The target is the small, acid-soluble spore protein tlp from Eubacteriales, possibly one domain of it: MDNNSGTIKEMHEEEGREKIKKLQKKIDTTKYNMEVSSEILAETPSDTQKVKLIEKNKRRRHGIAGLEKEIRDMEEALEK

The starting design is an antibody Fv, with VH and VL each numbered sequentially from the first residue: VH: EVQLVESGGGLVQPGGSLRLSCAASGFAFGSYSIHWVRQAPGKGLEWVASITPSFGFTYYADSVKGRFTISADTSKNTAYLQMNSLRAEDTAVYYCARLTRHPNDPHTRTLEYWGQGTLVTVSS VL: DIQMTQSPSSLSASVGDRVTITCRASQSTDYGVAWYQQKPGKAPKLLIYSDSSLQSGVPSRFSGSRSGTDFTLTISSLQPEDFATYYCQQFDPFKSLATFGQGTKVEIK

Predicted structure:
Amino acid sequence: MDNNSGTIKEMHEEEGREKIKKLQKKIDTTKYNMEVSSEILAETPSDTQKVKLIEKNKRRRHGIAGLEKEIRDMEEALEK
Amino acid sequence: EVQLVESGGGLVQPGGSLRLSCAASGFAFGSYSIHWVRQAPGKGLEWVASITPSFGFTYYADSVKGRFTISADTSKNTAYLQMNSLRAEDTAVYYCARLTRHPNDPHTRTLEYWGQGTLVTVSS
Amino acid sequence: DIQMTQSPSSLSASVGDRVTITCRASQSTDYGVAWYQQKPGKAPKLLIYSDSSLQSGVPSRFSGSRSGTDFTLTISSLQPEDFATYYCQQFDPFKSLATFGQGTKVEIK
């Protein structure tokens, strides 16, 4: 019985760490997509495409900030 | 013509500091990541750090985290590597290089363009 | 993280020989491998990207291939200007992590 309560706590902490890993992977993917868009933006002759890529990267940067806050909140929760 | 020119190498004592520069031309500097790769005398290539200048996304090898800082000044088309708490094992030729995406293979990245390197010697 | 184990560390060969250099990735990925040539005192030069694609200006005697986690650079008929050290490299674009093999020094007999 006592071993089960310690093992259940370890399982919940592992689930929290796995969620953090998934959020970090989303951040990494979003950064990658921003870098790809930046290269395309540098090479395209189309002003319309440049505007679209700039605006998309602004939304992506905002999204990264939100994911980073979510990770910090989860890290603080795991410390309790 | 893409060009990368490193400067700022020299002789420094252990525990000292040095700042390397990578002056870039011939491409949209802010849009491509710039990488530092070092090579100790007689040894292989070791990736050190990178930055994407438009976004300030930075990455570091474990061997230099906390000691080295990469930065960029887009108004000067120049990336920098600030090296602090230098150790003998940091002795190397330091290259800067530009990453290239290969659109027909979306997950492949290569260091297509390299500077000629700058030597850092950490010795008493 | 992915490690690249390159072999052999050095080799000696005669002009005209077929030379084969191998890298093994520690994990299976869909990331392409690049091969670089470095001559003494010079920066590395990209030879092959995406496992087998030849960089512009690189002689056709150079070729690359993949089989699972094993990557191979082949020089079909070694020339005197091919005396150099060769590196494989893989890049994780999502972690911005470049990983080089330790190098293979090719010496002309």
């Amino acid at each position: 019985m006592d071993n089960n309560s310690g093992t259940i706590k370890e399982m919940h902490e592992e689930e929290g760490r796995e969620k953090i890993k998934k959020l970090q992977k989303k951040i990494d993917t979003t950064k990658y997509n921003m870098e790809v868009s930046s290269e395309i933006l540098a090479e395209t002759p189309s002003d319309t495409q440049k505007v679209k890529l700039i605006e998309k990267n602004k939304r992506r940067r905002h999204g990264i900030a939100g994911l980073e806050k979510e990770i910090r909140d989860m890290e603080e929760a795991l410390e309790k | 013509e893409v060009q990368l020119v490193e400067s700022g190498g020299g002789l420094v004592q252990p525990g000292g500091s040095l700042r390397l520069s990578c002056a870039a031309s011939g491409f949209a500097f802010g849009s491509y990541s710039i990488h530092w790769v070092r090579q100790a005398p007689g040894k292989g290539l070791e990736w050190v750090a990178s930055i994407t200048p438009s976004f300030g996304f930075t990455y570091y090898a474990d061997s230099v985290k906390g000691r080295f800082t990469i930065s960029a000044d887009t108004s000067k088309n120049t990336a920098y590597l600030q090296m602090n708490s230098l150790r003998a094992e940091d002795t190397a030729v330091y290259y800067c290089a530009r990453l290239t995406r290969h659109p027909n293979d979306p997950h492949t990245r290569t260091l297509e363009y390299w500077g000629q390197g700058t030597l850092v010697t950490v010795s008493s | 993280d992915i490690q690249m184990t390159q072999s052999p560390s050095s080799l000696s060969a005669s002009v005209g020989d077929r030379v084969t250099i191998t890298c093994r990735a520690s994990q299976s990925t869909d990331y392409g491998v690049a091969w670089y040539q470095q001559k003494p005192g010079k920066a590395p030069k990209l030879l092959i990207y995406s496992d087998s694609s030849l960089q512009s200006g690189v002689p056709s005697r150079f070729s690359g291939s993949r089989s699972g986690t094993d990557f191979t650079l082949t020089i079909s008929s070694l020339q005197p200007e091919d005396f150099a050290t060769y590196y494989c490299q893989q890049f994780d674009p999502f972690k911005s992590l470049a990983t080089f093999g330790q190098g293979t020094k090719v010496e002309i007999k």

Every structure and every binding outcome described here comes from computational prediction, not from an experiment.

## Candidate 1: VH R109M with VL F94N

Two edits are made together. In CDR-H3, R109 hydrogen-bonds to target Y32 and rests against its ring; R109M replaces that charged side chain with a flexible, uncharged one. In CDR-L3, F94 covers target T29 and Y32, and F94N puts a small polar group in its place.

Predicted binding is essentially unchanged, so the starting design remains the running best. M109 still lies against target Y32 but loses the hydrogen bond, while N94 makes only slight contact with target D28 and T29. Elsewhere, VH R101 gains contact and a salt bridge with target E35. That new charge pairing may offset what the edited positions give up, though the two edits cannot be judged separately.

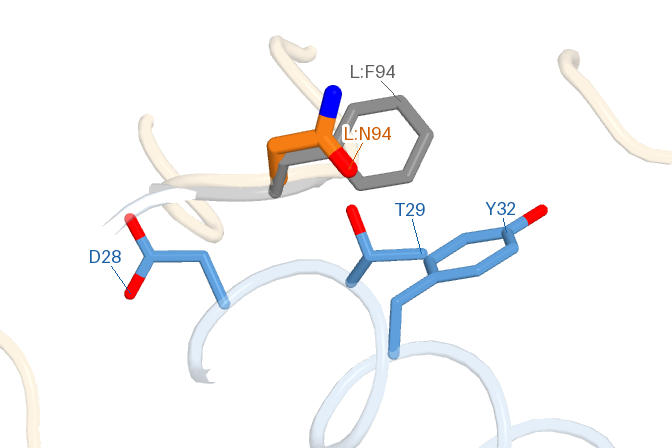
VL F94N beside target D28, T29 and Y32, with the old side chain in gray, the new one in orange and the target's residues in blue. These views use one predicted model apiece and draw its polar contacts as dashes; the text goes by what most predictions agree on, which may be fewer bonds.

## Candidate 2: VH R101K

R101 sits in CDR-H3, where it lies against target V36 and forms a salt bridge with target E39. R101K keeps the positive charge but changes the group that carries it.

The predicted effect is negative, and the starting design stays in place. K101 finds a different acidic partner, target E43, but its contact with V36 is gone. The likely lesson is that positive charge alone does not replace arginine here: the larger side chain also covers a neighboring nonpolar residue.

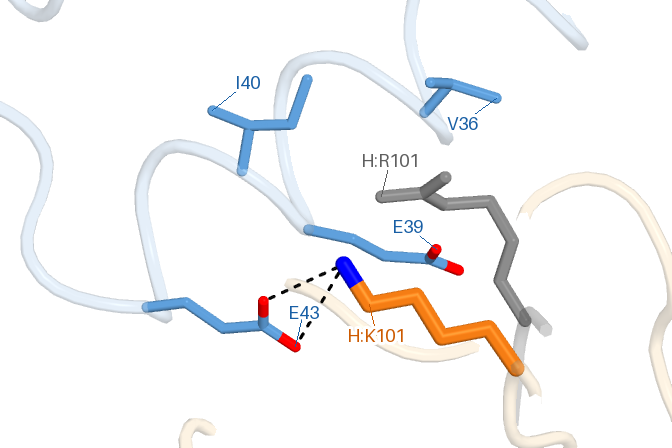
VH R101K with target V36, E39, I40 and E43.

## Candidate 3: VH S31N

S31, in CDR-H1, is a small polar residue sitting against target S38. Its side chain hydrogen-bonds both to the side chain of S38 and to its backbone. S31N keeps the polarity and adds length.

Predicted binding is improved, and this candidate becomes the running best. N31 retains both of those hydrogen bonds, adds one from its own backbone to S38, and reaches target A42. A longer side chain that is still polar probably lets one residue serve both S38 and its neighbor.

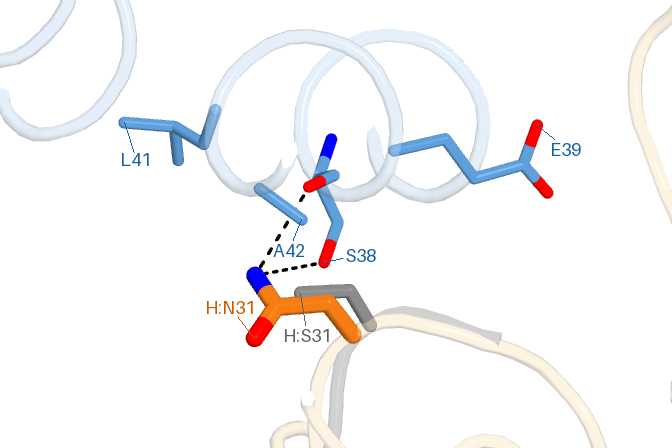
VH S31N with target S38, E39, L41 and A42.

## Candidate 4: VH F55L with VL F94Y

Again two edits arrive together. F55, in CDR-H2, covers target M34 and S38, and its backbone hydrogen-bonds to target R61. F55L swaps the aromatic ring for a smaller, branched nonpolar side chain. F94, in CDR-L3, lies against target T29 and Y32; F94Y keeps the ring and adds a hydroxyl.

There is a predicted gain, and both edits are carried forward in the new running best. L55 keeps its earlier contacts, including the backbone hydrogen bond, and adds target E35. Y94 adds target D28, and VH R101 now also contacts target E39. Both new residues touch slightly more of the target, which may contribute, but this candidate cannot say which edit matters more.

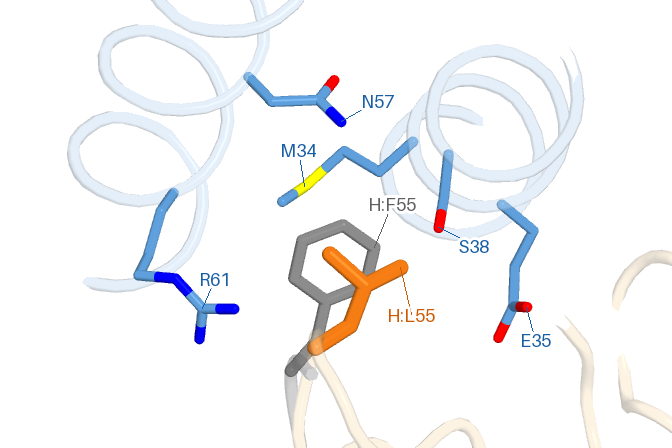
VH F55L with target M34, E35, S38, N57 and R61.

## Candidate 5: VH Y32H

Y32 of VH, in CDR-H1, should not be confused with target Y32. It lies over target E39 and A42 and hydrogen-bonds to target E43. Y32H substitutes a smaller ring.

Predicted affinity falls, and the running best is kept. H32 has only marginal contact with E39 and A42, and the hydrogen bond to E43 is lost. The smaller side chain probably cannot fill the space that tyrosine occupies.

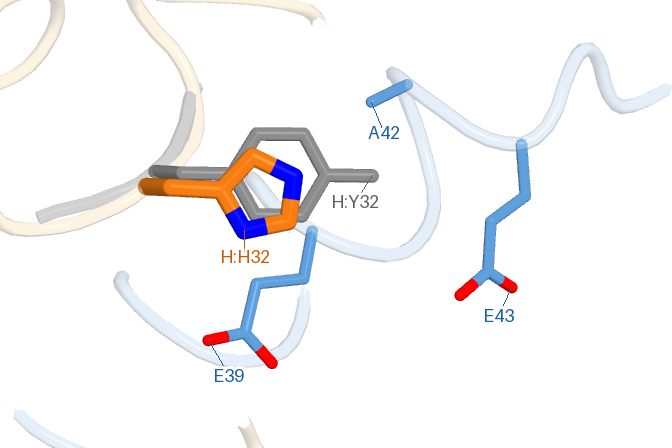
VH Y32H with target E39, A42 and E43.

## Candidate 6: VH F57D

F57, in CDR-H2, is a large aromatic residue set among target K31, M34 and E35. F57D replaces it with a short, negatively charged side chain.

The edit is predicted to diminish binding by a large margin, so F57 stays in the running best. The model gives no reliable placement for the edited design, so there are no new contacts to interpret. A plausible reason is that aspartate gives up the broad nonpolar surface facing M34 and brings negative charge close to E35.

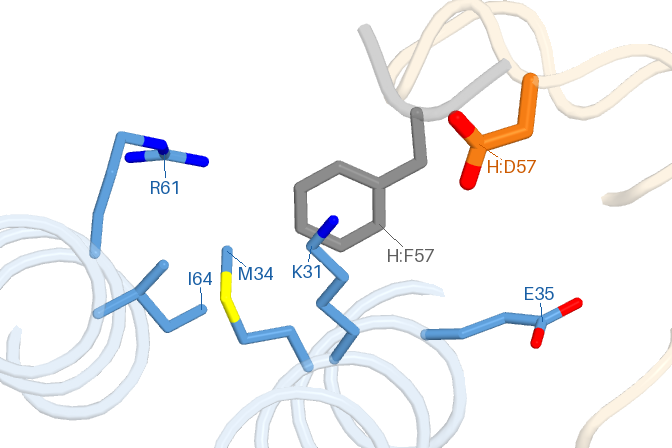
VH F57D with target K31, M34, E35, R61 and I64.

## Candidate 7: VH N31A

This edit returns to CDR-H1 and tests the asparagine introduced earlier. N31 hydrogen-bonds to target S38 through both its side chain and its backbone, and also touches A42. N31A removes the polar part of the side chain and leaves the backbone.

The result is a predicted loss, and N31 is retained. A31 keeps only the backbone hydrogen bond to S38, and neighboring VH Y32 loses its contact with A42. Because this is a single edit, it shows that the asparagine side chain matters to the prediction, most likely through its polar contacts with S38.

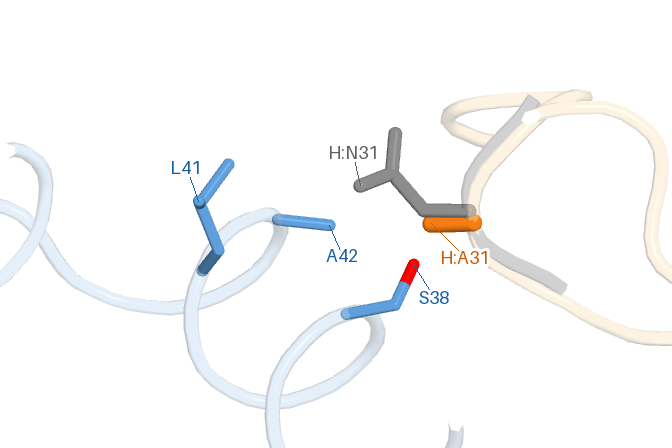
VH N31A with target S38, L41 and A42.

## Candidate 8: VH N31S with VH L55F

Both edits restore residues from the starting design. N31 makes the S38 and A42 contacts just described. L55 covers target M34, E35 and S38, with a backbone hydrogen bond to R61.

Predicted binding is greatly reduced, and the running best keeps N31 and L55. S31 holds a single hydrogen bond to S38 and loses A42; F55 keeps M34, S38 and the R61 hydrogen bond but loses E35. VH R101 gains V36, while VH R109 loses a salt bridge with E39. This candidate differs from the starting design only by VL Y94, so Y94 alone does not appear to account for the earlier gains. How the loss divides between positions 31 and 55 remains open.

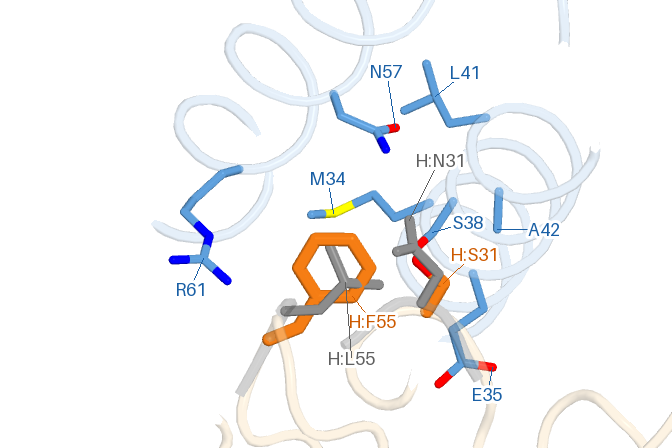
VH N31S and L55F with target M34, E35, S38, L41, A42, N57 and R61.

## Candidate 9: VH L55Y with VH Y59L

Both edits fall in CDR-H2. L55 makes the M34, E35, S38 and R61 contacts noted above, and L55Y gives it a larger, polar-tipped ring. Y59 lies at the edge, with slight contact to target K31; Y59L removes its ring and hydroxyl.

The predicted effect is strongly negative, and neither edit is kept. No dependable pose emerges, so the new contacts cannot be read. The extra bulk of tyrosine at position 55 may be a poor fit, but the simultaneous change at 59 prevents a firm assignment.

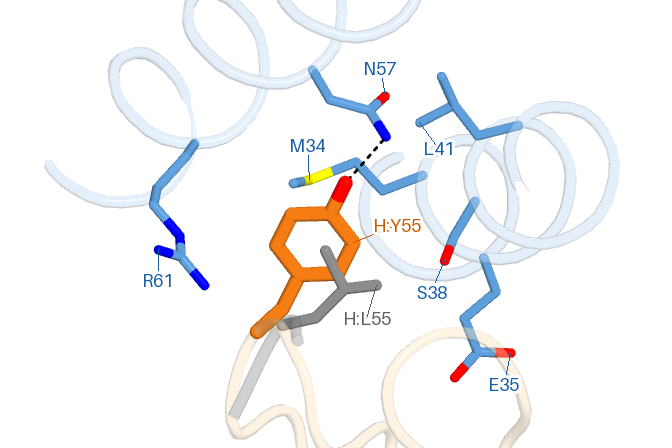
VH L55Y with target M34, E35, S38, L41, N57 and R61.

## Candidate 10: VH P106W

P106, in CDR-H3, contributes a hydrogen bond from its backbone to target Y32. P106W keeps the backbone but adds the largest of the natural side chains.

Predicted affinity is about the same, so the running best does not change. W106 preserves the hydrogen bond and newly covers target Y32 and V36. The contacts do not explain why this added surface brings no predicted benefit; it is a reminder that more contact is not automatically better.

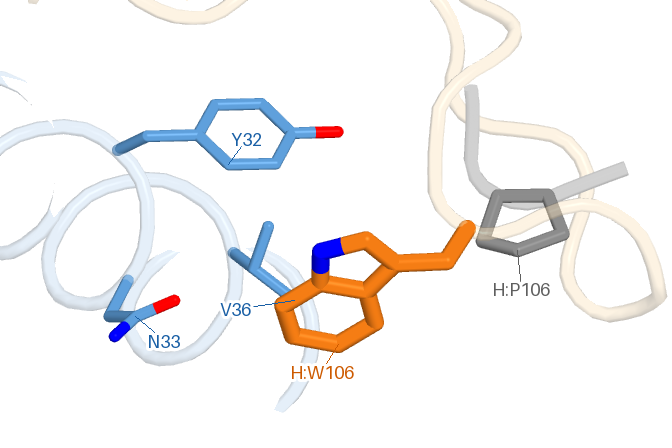
VH P106W with target Y32, N33 and V36.

## Candidate 11: VH Y32R

VH Y32 is edited again. The tyrosine touches target E39 and A42 and hydrogen-bonds to E43. Y32R offers a long, positively charged side chain to this acidic neighborhood.

The edit is predicted to diminish binding, and Y32 remains. R32 contacts A42 but forms no salt bridge with E39 or E43. VH A28 gains contact with A42, while N31 loses its hydrogen bond to the backbone of S38. As with histidine, the likely problem is the loss of tyrosine's combination of aromatic surface and polar tip, which charge does not replace here.

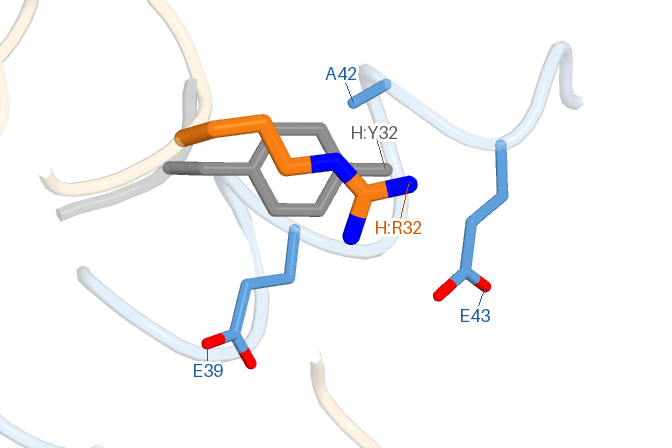
VH Y32R with target E39, A42 and E43.

## Candidate 12: VH N31H with VH T52V

N31 holds its hydrogen bonds to S38 and its contact with A42. T52, in CDR-H2, hydrogen-bonds to target E35. N31H brings in a ring that can still hydrogen-bond; T52V keeps a similar size but removes the hydroxyl.

Predicted binding is unchanged, and the running best keeps N31 and T52. H31 reproduces the asparagine's listed contacts. V52 touches E35 without hydrogen-bonding to it, while VH Y59 gains a hydrogen bond to the same glutamate. That replacement may compensate for the lost threonine contact.

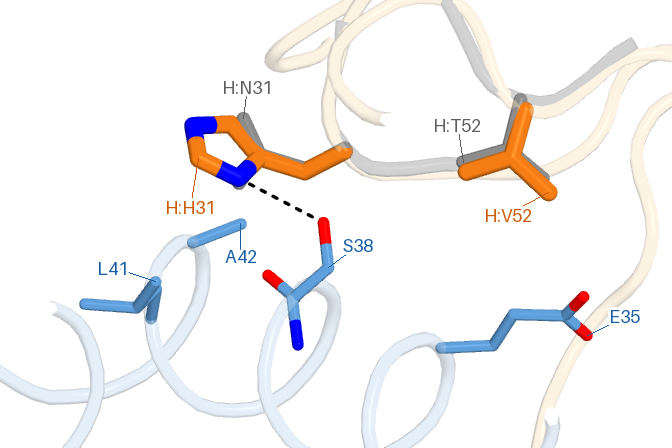
VH N31H and T52V with target E35, S38, L41 and A42.

## Candidate 13: VL P93K

P93, in CDR-L3, is a compact nonpolar residue resting against target Y32. P93K exchanges it for a long, flexible, positively charged side chain.

Predicted binding is improved, and K93 enters the running best. Yet K93 itself makes only slight contact with target Y32. The changes lie elsewhere: VH R101 gains a hydrogen bond to target Y32 and contact with V36, and VL S96 gains a hydrogen bond to E35, while R101 and R109 lose salt bridges with E43 and E39 respectively. The benefit seems indirect, and the contacts do not fully explain it.

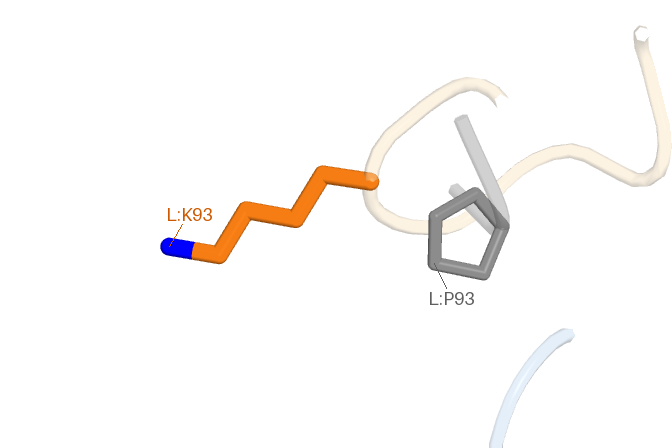
VL P93K, with the old binder laid onto the new pose and no target residue close enough to be drawn.

## Candidate 14: VH N31A with VH T52P

N31 is again tied to S38 and A42, and T52 hydrogen-bonds to E35. N31A strips away the polar side chain, while T52P removes the hydroxyl and introduces a rigid residue.

A large predicted loss follows, and the running best is unaltered. A31 has only weak contact with E35, S38, E39 and A42. P52 touches E35 but cannot restore the threonine's hydrogen bond. New salt bridges from R101 to E43 and R109 to E35, plus a Y59 hydrogen bond to E35, do not rescue the design; F57 loses E35, and R101 loses target Y32 and V36. Alanine at 31 is already unfavorable alone, so proline may add to the harm, though that is not isolated.

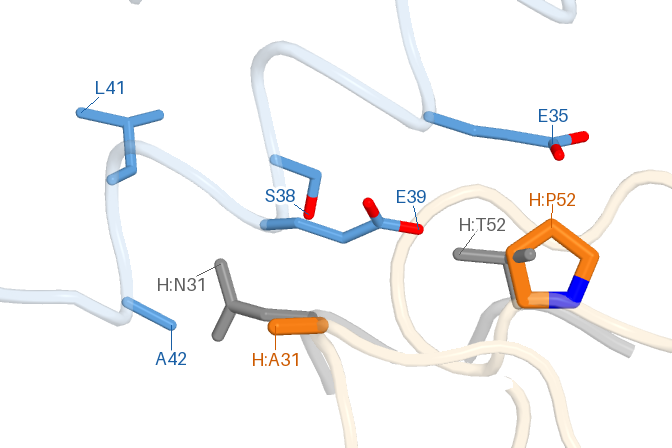
VH N31A and T52P with target E35, S38, E39, L41 and A42.

## Candidate 15: VL Y31N

Y31 of VL, in CDR-L1, makes only slight contact with target Y32. Y31N replaces its large ring with a small polar side chain.

The prediction shows no meaningful change, and the running best retains Y31. N31 of VL has no lasting contact with the target. Since the original tyrosine contributes little contact, its removal probably has little to disrupt.

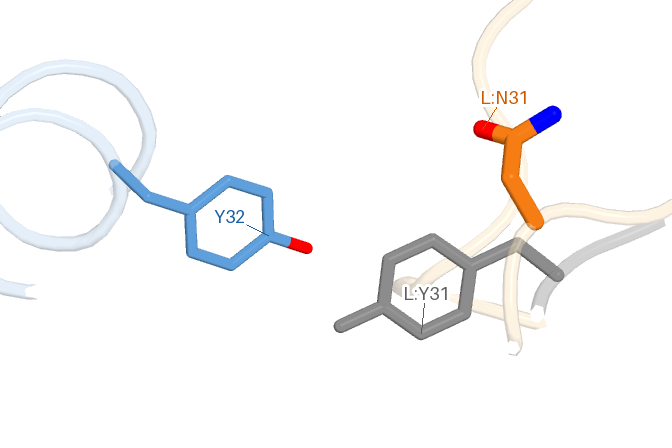
VL Y31N with target Y32.

## Candidate 16: VH L55R

L55 now covers target M34 and E35 and keeps its backbone hydrogen bond to R61. L55R tests a long, positively charged side chain at this position, with no accompanying edit.

Predicted affinity falls sharply, and L55 stays. R55 grazes M34, S38 and N57, and the hydrogen bond to R61 disappears. N31 loses hydrogen bonds to S38, and F57 loses contact with E35. New salt bridges from R101 to E43 and R109 to E39, and closer contact between VL K93 and target Y32, do not compensate. Placing positive charge near target R61 is a likely source of trouble.

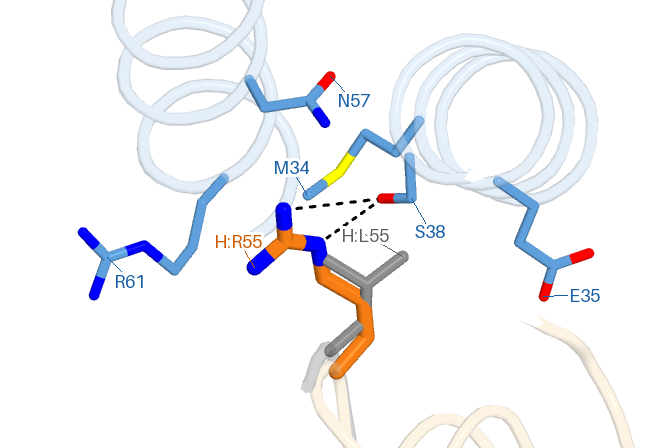
VH L55R with target M34, E35, S38, N57 and R61.

## The overall best

The overall best carries S31N and F55L in VH, and P93K and F94Y in VL. Its predicted binding is far better than that of the starting design: VH: EVQLVESGGGLVQPGGSLRLSCAASGFAFGNYSIHWVRQAPGKGLEWVASITPSLGFTYYADSVKGRFTISADTSKNTAYLQMNSLRAEDTAVYYCARLTRHPNDPHTRTLEYWGQGTLVTVSS VL: DIQMTQSPSSLSASVGDRVTITCRASQSTDYGVAWYQQKPGKAPKLLIYSDSSLQSGVPSRFSGSRSGTDFTLTISSLQPEDFATYYCQQFDKYKSLATFGQGTKVEIK

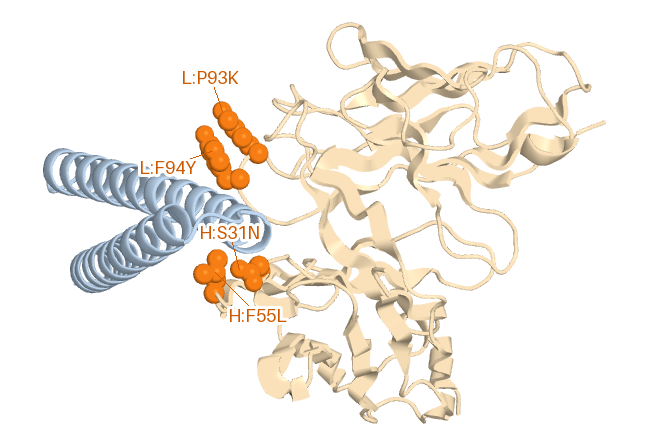
The whole final complex, with the target in pale blue, the binder in pale orange and the side chains that differ from the start as orange spheres.

## What this target wants from a binder

The predictions favor a VH-centered interface along the target's helical surface, with CDR-L3 supporting it around target D28, T29 and Y32.

At VH 31, they favor a polar side chain long enough to engage S38 and reach A42. Asparagine improves on serine, and alanine is worse; histidine holds its ground, but only in company with T52V. At VH 32, tyrosine outperforms both histidine and arginine, so the advice is to keep its aromatic surface and polar tip near E39, A42 and E43.

CDR-H2 needs a nonpolar core. Leucine is the favored choice at 55, although its advantage over phenylalanine is never isolated; arginine there is clearly unfavorable. At 57, keep the large aromatic residue near M34 and avoid aspartate. At 52, threonine's hydrogen bond to E35 is useful but perhaps replaceable: valine is tolerated alongside N31H, whereas proline appears only in a poor combination.

In CDR-H3, arginine at 101 is preferred to lysine, suggesting a need for both positive charge and contact with V36 or target Y32. Extra bulk at 106 brings no predicted advantage.

In VL, lysine at 93 is favored even though its direct contact is slight. Tyrosine at 94 belongs to the best design, but its separate contribution is uncertain. VL 31 tolerates change and is a less promising place to seek gains.